# Nanobody variants against methylated-DNA--protein-cysteine methyltransferase

The target, a methylated-DNA--protein-cysteine methyltransferase from the Terrabacteria group (possibly one domain of it): MDGAGFQGRVAAAVAAIPPGTVSTYGEVAVEAGFTTGASRAVGNVLQRVEGLPWWRVVTASGRLVPGLEERHAQLLRAEGVALSAGRVGLPGARRPASSARPPAGEHR

The starting nanobody, numbered sequentially along the chain: QVQLQESGGGLVQAGGSLRLSCAASGNIFSNYVVGWYRQAPGKEREFVAGILRENTSYADSVKGRFTISRDNAKNTVYLQMNSLKPEDTAVYYCAAFRPSGGPSYWGQGTQVTVSS

A model of the two together, with the target as the first chain:
């Protein structure tokens, strides 16, 4: 194990995300051997370590990186990841029917 | 706490250029996306450009005319605006966001007015 530090474990977890899939910051933290409370620190590693597939990491709600949404979406679409209302639909995400489904006027 | 201050706005003729600056208090730009947004009277605030490290993103309406850049030594982000059009008239805001989430920070805005 090269270094065994938080940064090295996060980098390995992110590098292992297959093309066309995504993980959340919290899932990466857990995969790296920490808790979901380390999500901010995962984001810092993604900014610090060059060459990681950072676009495969999104928030728990599927939100893209603010201020880079177009670039982020471009990279995800190039790998076949679908976006809905500017977000990635997450298979493990809790989908509260009453709170996550806006009134019919937002359906498109 | 992050404080952002925009500068460089003003009145310019169509076809002209301006450079906006966003200076931050504290040394935080390495961990934040910095973006420019604008709001014309009666319109919603819209994205213009964003930067984090070597990654940039632009609204389609400004691609090829505007360039976002960063000077880490000065803790400052710039928006070079070339080939300005009257429809670029707006208050321009600098904002900072963490990619992973959390509070956003916004400057006070600087007016850009492009006359024909």
């Amino acid at each position: 194990m090269d270094g065994a530090g938080f940064q090295g474990r996060v980098a390995a977890a992110v590098a292992a995300i297959p093309p066309g899939t995504v993980s959340t910051y919290g899932e990466v933290a857990v995969e790296a051997g920490f808790t979901t409370g380390a999500s901010r620190a995962v984001g810092n590693v993604l900014q610090r370590v060059e060459g990681l597939p950072w676009w495969r990491v999104v928030t728990a709600s599927g939100r893209l990186v603010p201020g880079l949404e177009e670039r982020h979406a471009q990279l995800l679409r190039a790998e076949g990841v679908a976006l809905s209302a500017g977000r990635v639909g997450l298979p493990g995400a809790r989908r509260p029917a009453s709170s996550a489904r806006p009134p019919a006027g937002e359906h498109r | 706490q992050v404080q952002l201050q925009e500068s460089g706005g003003g009145l310019v003729q169509a076809g002209g250029s301006l450079r906006l600056s966003c200076a931050a208090s504290g040394n935080i730009f390495s961990n934040y996306v910095v973006g420019w947004y604008r709001q014309a009277p009666g319109k919603e605030r819209e994205f213009v450009a964003g930067i984090l490290r070597e990654n940039t993103s632009y609204a389609d309406s400004v691609k090829g005319r505007f360039t976002i850049s960063r000077d880490n030594a000065k803790n400052t982000v710039y928006l070079q605006m070339n080939s300005l059009k009257p429809e670029d008239t707006a208050v321009y805001y600098c904002a900072a966001f963490r990619p992973s989430g959390g509070p956003s920070y916004w400057g006070q805005g600087t007016q850009v007015t492009v006359s024909s």

Every structure and binding outcome here was computed, and nothing was measured.

## Alanine in place of Leu52

The starting design served as the first reference. This variant put alanine in place of Leu52, a CDR2 residue resting against the target's Gln47 and Leu68.

Predicted binding was greatly reduced, and no reliable pose emerged. A methyl group probably could not fill the space that leucine had occupied between those residues.

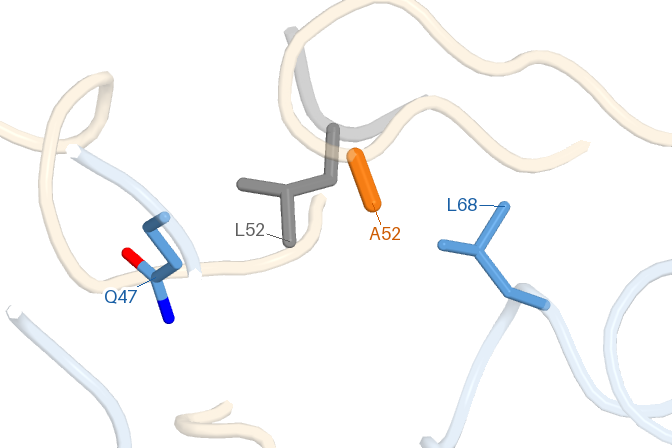
Alanine in place of Leu52, laid onto the reference pose near target Gln47 and Leu68, with the old side chain gray, the new one orange and target residues blue. Here and below, any dashes link polar atoms that lie close in one sampled model; the text counts only contacts that most of the models share.

## Serine, glutamate and arginine in place of Asn31, Ser57 and Pro99

Serine replaced Asn31 in CDR1, glutamate replaced Ser57 in CDR2, and arginine replaced Pro99 in CDR3. Asn31 had a backbone hydrogen bond to the target's Gln47, and Ser57 lay against its Leu68. Pro99 touched target Gln47 and Val65, with backbone hydrogen bonds to Tyr25 and Arg63.

Together the changes sharply reduced predicted binding and left the pose uncertain. New charges beside hydrophobic target residues may have been costly, but no single change could be blamed.

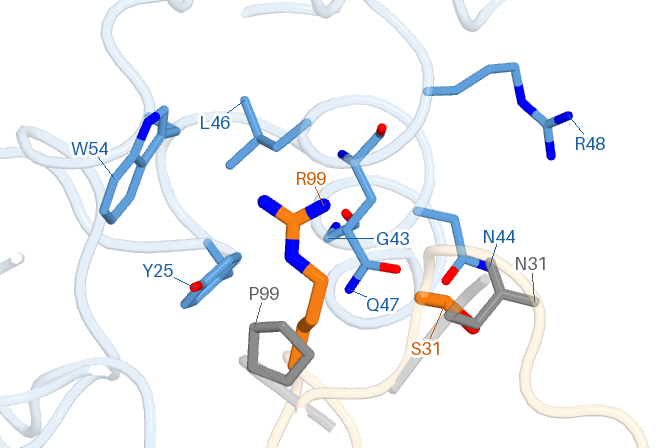
Arginine in place of Pro99 and serine in place of Asn31, laid onto the reference pose near target Tyr25, Gln47 and Trp54.

## Serine in place of Gly50

The binder's Gly50, in CDR2, only grazed the target's Gly67 and Leu68. With serine there, predicted binding was much reduced.

The model found no convincing placement. Glycine's faint contact may have reflected a close approach to the target loop, with little room for a side chain.

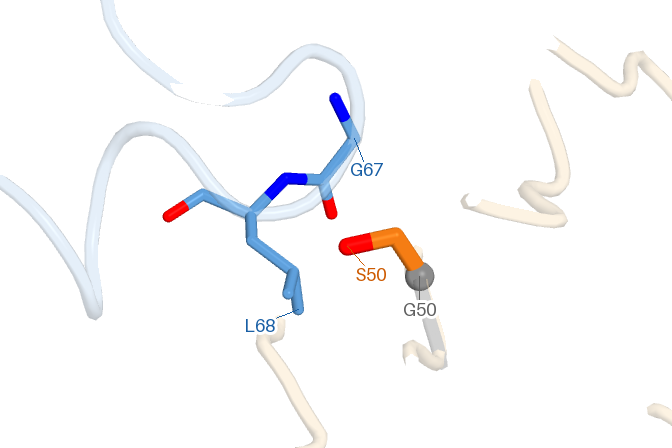
Serine in place of Gly50, laid onto the reference pose beside target Gly67 and Leu68.

## Aspartate in place of Ser100

Ser100 in CDR3 leaned on the target's Tyr25. Aspartate in its place improved predicted binding, and this variant became the reference.

Asp100 kept the Tyr25 contact and also reached target Gly43. The binder's Ser57 gained a hydrogen bond to target Glu70 and its Arg98 gained one to the backbone of target Arg40, while Pro99 lost touch with Gln47. A negative charge plausibly suited a surface bearing Arg40 and Arg63.

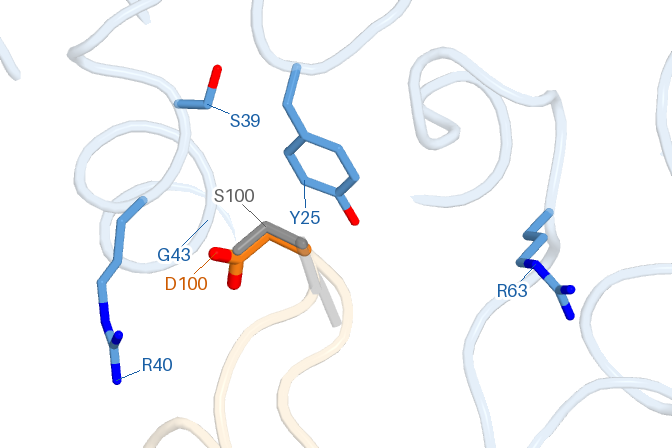
Aspartate in place of Ser100, with target Tyr25, Arg40, Gly43 and Arg63.

## Alanine, tyrosine and serine in place of Pro99, Asp100 and Pro103

This variant carried alanine in place of Pro99, tyrosine in place of Asp100 and serine in place of Pro103, all in CDR3. Pro99 had touched the target's Val65 and Asp100 its Tyr25 and Gly43, whereas Pro103 had no consistent contact.

Predicted binding was heavily reduced, with no dependable pose. Removing two prolines may have loosened the loop, and the acidic group was gone too, but these effects could not be separated.

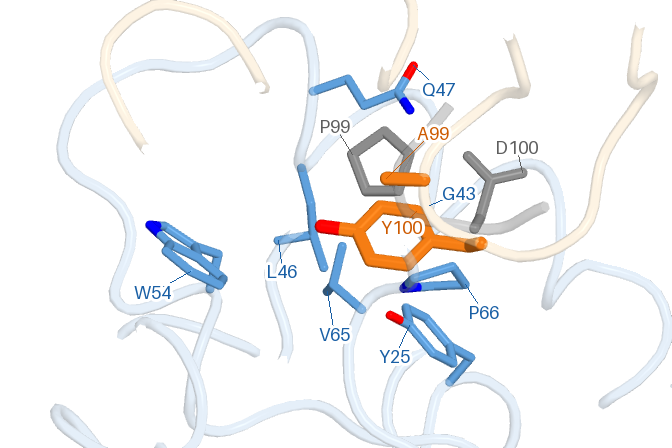
Tyrosine in place of Asp100 and alanine in place of Pro99, near target Tyr25, Gly43 and Val65.

## Glutamine in place of Arg53

In CDR2, Arg53 lay along the target's Gln47 and hydrogen-bonded to its backbone. Glutamine improved predicted binding and was carried forward alongside Asp100.

Gln53 kept the hydrogen bond without the close packing, so the contacts alone did not explain the gain. A shorter, neutral donor may have fitted better at this helix end, near the target's positively charged Arg48.

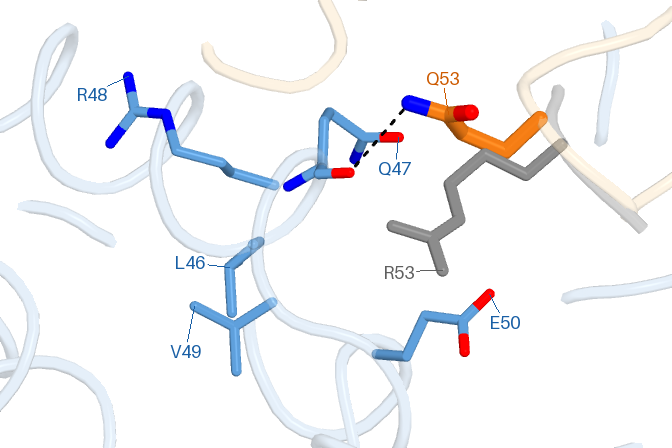
Glutamine in place of Arg53, beside target Leu46 through Glu50.

## Tyrosine in place of Gln53

Next came tyrosine in place of Gln53, the binder residue hydrogen-bonded to the backbone of target Gln47. Predicted binding was strongly reduced.

Tyr53 rested against Gln47 but lost the hydrogen bond, and a backbone bond from the binder's Asn31 to Gln47 did not compensate. Arginine and glutamine both offer a donor on a flexible chain, and the rigid ring probably could not aim its hydroxyl as well.

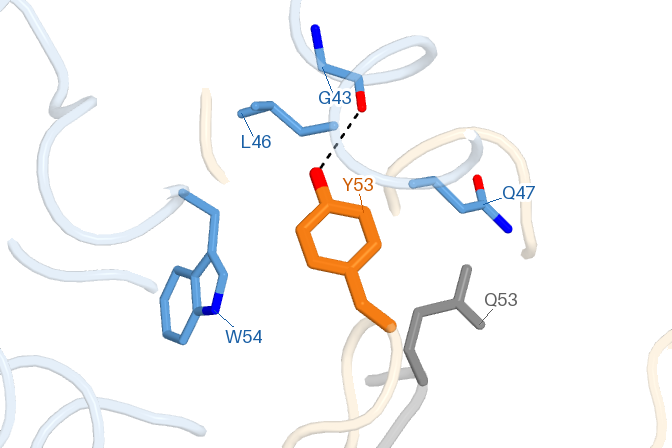
Tyrosine in place of Gln53, with target Leu46, Gln47 and Trp54.

## Phenylalanine in place of Leu52

The binder's Leu52 still sat against target Gln47 and Leu68. Phenylalanine in its place reduced predicted binding by a wide margin.

The pose shifted, leaving Phe52 without a lasting contact. The binder's Asn55 came away from target Leu68, and its Arg98 from target Arg40. Taken with the alanine variant, this suggested that the site needed leucine's size and shape as well as its hydrophobicity.

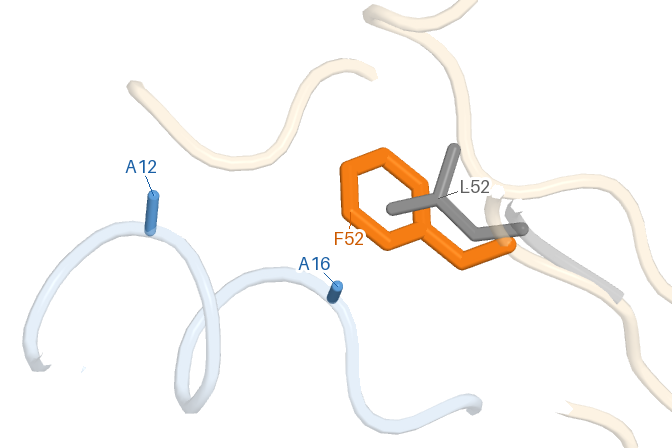
Phenylalanine in place of Leu52, with the old binder laid onto the new pose and target Ala12 and Ala16 drawn.

## Leucine in place of Ser57

Ser57 in CDR2 touched the target's Leu68 and hydrogen-bonded to its Glu70. Exchanging it for leucine left predicted binding severely reduced.

No trustworthy pose was obtained. Leucine might seem a natural partner for Leu68, but it lacked the hydroxyl and was probably too bulky.

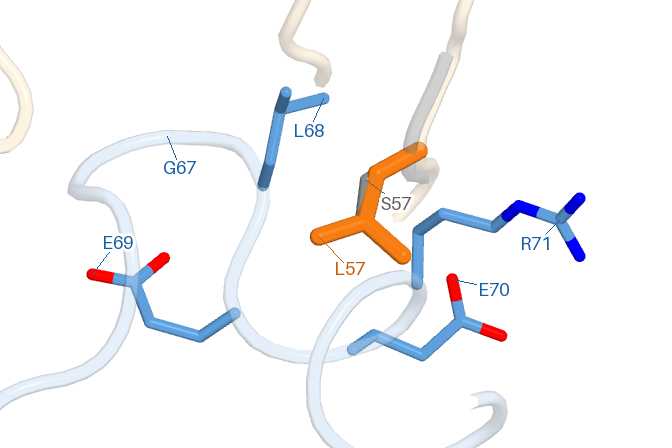
Leucine in place of Ser57, laid onto the reference pose beside target Gly67 through Arg71.

## Alanine in place of Gly101

Gly101 in CDR3 made a backbone hydrogen bond to the target's Arg40. With alanine there, predicted binding was greatly reduced.

Ala101 held no regular contact, and the binder's Arg98 stopped resting on Arg40. Glycine can adopt backbone angles that other residues disfavor, so the added methyl may have reshaped the loop.

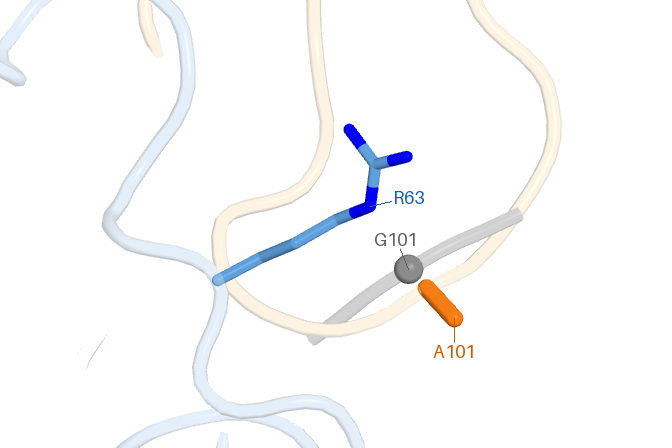
Alanine in place of Gly101, with target Arg63.

## Aspartate in place of Gly50

This variant put aspartate in place of the binder's Gly50, which brushed target Gly67 and Leu68. Predicted binding was sharply reduced, and the complex could not be modelled with confidence.

Since neutral serine had fared similarly, crowding was a likelier shared cause than charge.

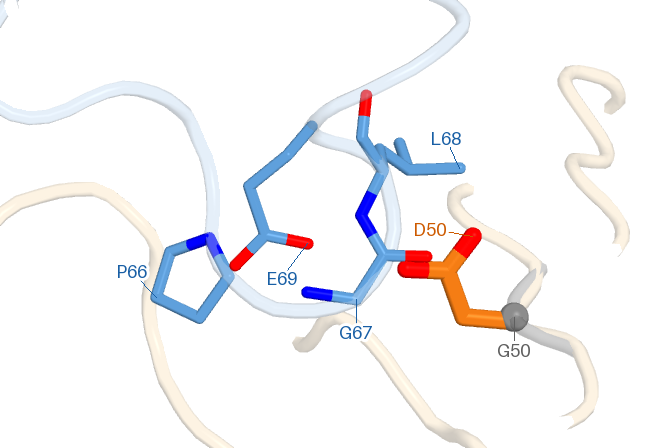
Aspartate in place of Gly50, laid onto the reference pose beside target Pro66 through Glu69.

## Lysine in place of Ser57

Lysine was tried in place of the binder's Ser57, with its Leu68 contact and Glu70 hydrogen bond on the target. The change reduced predicted binding drastically.

There was no credible pose, although lysine could in principle have paired with Glu70. Leucine, lysine and, among other changes, glutamate had all fared poorly here, which pointed to a limit on size.

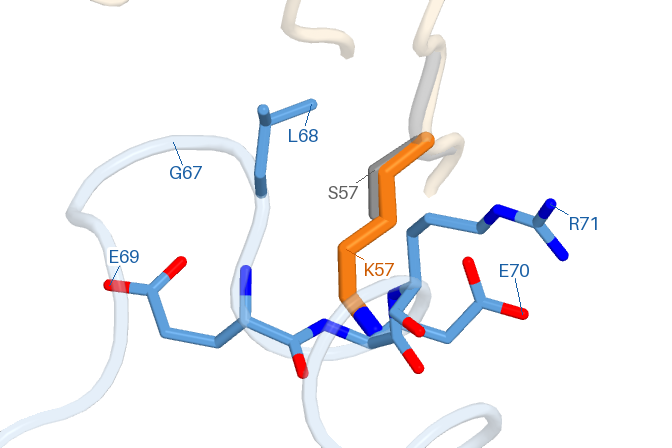
Lysine in place of Ser57, laid onto the reference pose near target Leu68 and Glu70.

## Threonine, serine and phenylalanine in place of Val33, Gly101 and Gly102

Threonine replaced Val33 in CDR1, while serine replaced Gly101 and phenylalanine replaced Gly102 in CDR3. Val33 had rested on the target's Gly67 and Leu68. Gly101 had its backbone bond to target Arg40, which Gly102 touched lightly.

Predicted binding was much reduced, and the pose was unresolved. Losing Gly101 may have been enough, given the alanine result, though a hydroxyl beside Leu68 or a ring in the loop could also have contributed.

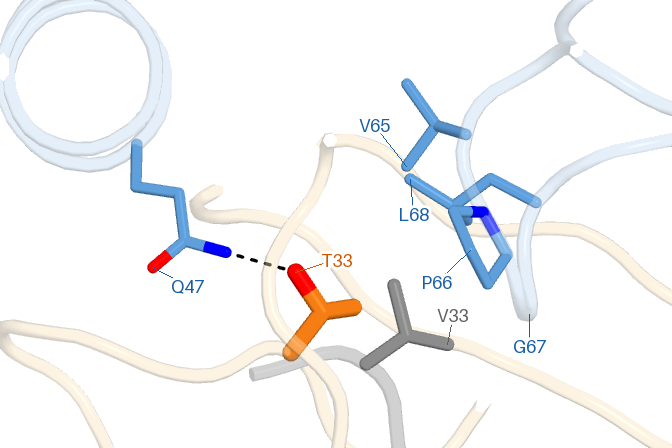
Threonine in place of Val33, with target Gln47 and Val65 through Leu68.

## Isoleucine in place of Asp100

In the current reference, the binder's Asp100 touched target Tyr25 and formed a salt bridge with Arg40. Isoleucine in its place strongly reduced predicted binding.

In a shifted pose, Ile100 met target Tyr25 and Ser39, and Pro99 regained Gln47. However, the salt bridge was gone, the binder's Arg98 lost its bond to the Arg40 backbone, and its Glu54 neared the like-charged target Glu50. Hydrophobic contact apparently could not replace the polar interactions.

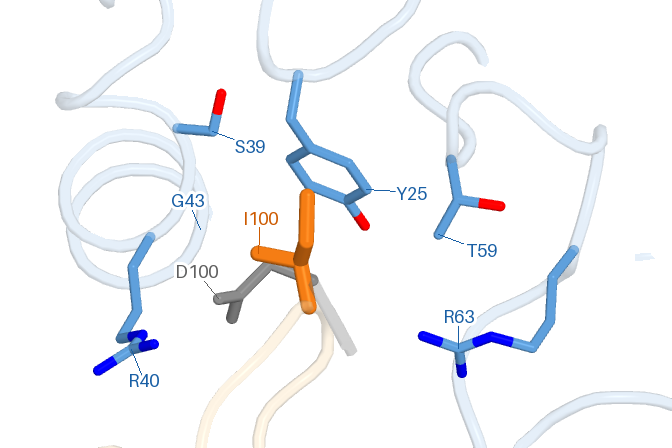
Isoleucine in place of Asp100, with target Tyr25, Ser39 and Arg40.

## Lysine, serine and methionine in place of Asn31, Asn55 and Pro99

This variant combined lysine in place of Asn31, serine in place of Asn55 and methionine in place of Pro99. Asn31 had skimmed the target's Asn44 and Gln47. Asn55, in CDR2, had lain against target Trp54 and Leu68 and hydrogen-bonded to Arg71, while Pro99 had touched Val65.

Predicted binding was improved, and all three changes entered the reference.

The pose shifted, and Met99 nestled among target Tyr25, Leu46, Gln47, Trp54 and Val65, with a backbone hydrogen bond to Tyr25. Lys31 and Ser55 made only light contacts. The binder's Ser30 reached target Arg48, its Tyr32 gained a backbone bond to Gln47, and its Val33 moved from Gly67 and Leu68 to Val65. Ser57 lost its bond to Glu70. Methionine filling a largely hydrophobic pocket was a plausible explanation, but no variant tested it alone.

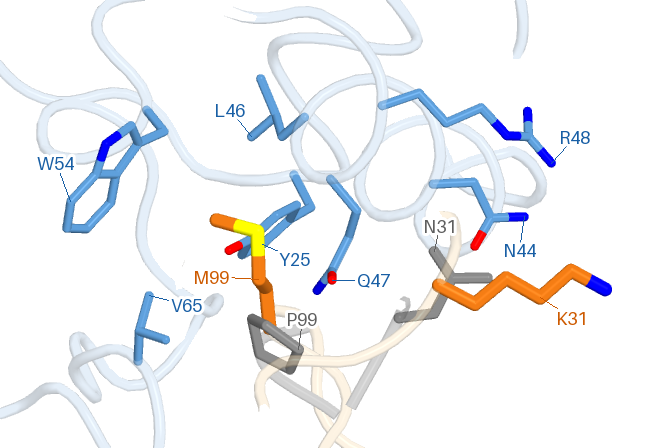
Methionine in place of Pro99 and lysine in place of Asn31, with target Tyr25, Leu46, Gln47, Trp54 and Val65.

## Proline in place of Ser30

Ser30 in CDR1 now rested against the target's Arg48. With proline there, predicted binding was reduced.

Pro30 only brushed target Gln47 and Arg48. The binder's Val33 returned from Val65 to Gly67 and Leu68, and Met99 gained a backbone bond to Gln47 but lost its packing against Tyr25. Proline's constrained backbone may have disturbed how the loops sat.

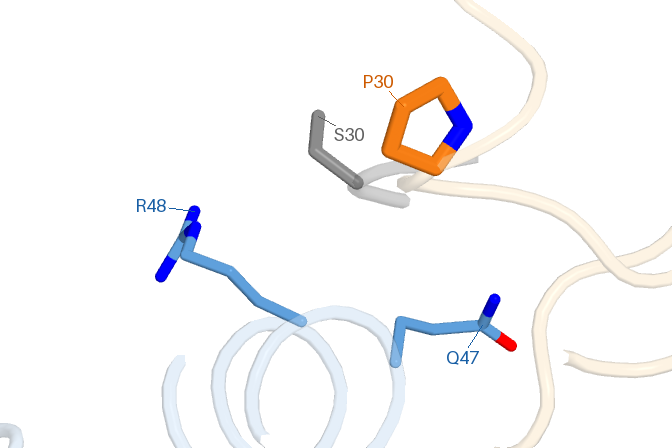
Proline in place of Ser30, beside target Gln47 and Arg48.

## Histidine in place of Tyr58

Tyr58 in CDR2 made slight contact with the target's Glu70. Histidine left predicted binding essentially unchanged, and the reference kept tyrosine.

His58 touched Glu70 just as lightly, suggesting that this position contributed little with either ring.

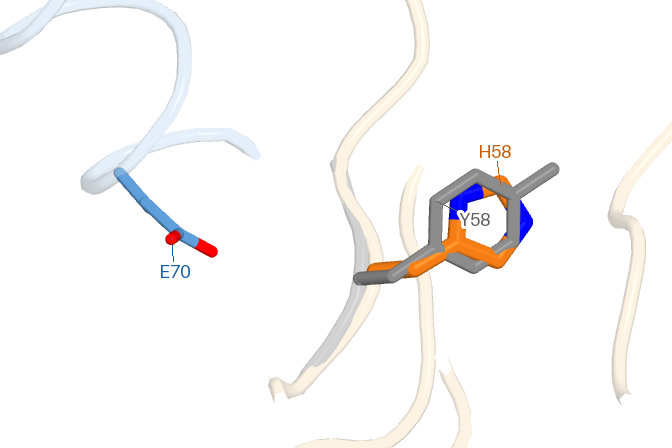
Histidine in place of Tyr58, near target Glu70.

## The final design and what the target wants

The best design overall carried Lys31, Gln53, Ser55, Met99 and Asp100. Its predicted binding was greatly improved over the start, and its interface was modelled with confidence.

Final sequence: QVQLQESGGGLVQAGGSLRLSCAASGNIFSKYVVGWYRQAPGKEREFVAGILQESTSYADSVKGRFTISRDNAKNTVYLQMNSLKPEDTAVYYCAAFRMDGGPSYWGQGTQVTVSS

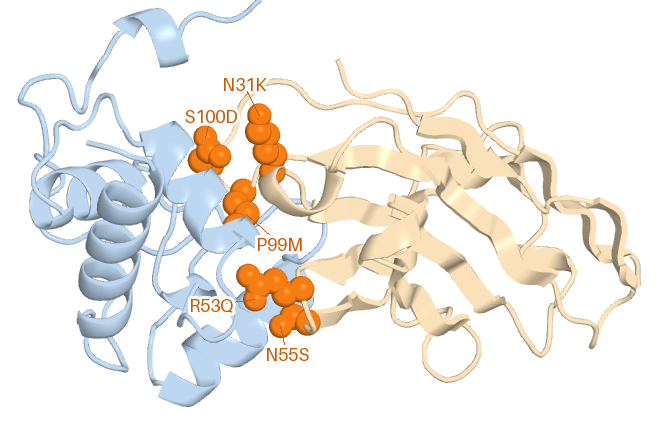
The whole final complex, with the target pale blue, the binder pale orange and side chains that differ from the start as orange spheres.

The predictions favored a closely fitted hydrophobic core. The binder's Leu52 lay against target Gln47, Trp54 and Leu68, while Met99, judged only in combination, occupied the pocket lined by Tyr25, Leu46 and Val65. The binder's Val33, Phe97 and framework Phe47 covered target Val65, Pro66 and Gly67, respectively.

Around that core, they favored a flexible, neutral donor at binder position 53, where glutamine bonded to the backbone of target Leu46, Gln47 and Val49. Position 100 did best with a small acidic side chain beside target Tyr25 and near Arg40, although the salt bridge did not appear in every model. The binder's Arg98 hydrogen-bonded to target Asn44 and the Arg40 backbone, and its Lys63 paired with Glu70.

Small residues mattered too: the predictions favored glycine at binder positions 50 and 101 and serine at 57. They disfavored enlarging any of these, swapping Leu52 for a much smaller or an aromatic residue, and placing proline at 30, tyrosine at 53 or a bulky hydrophobic side chain at 100.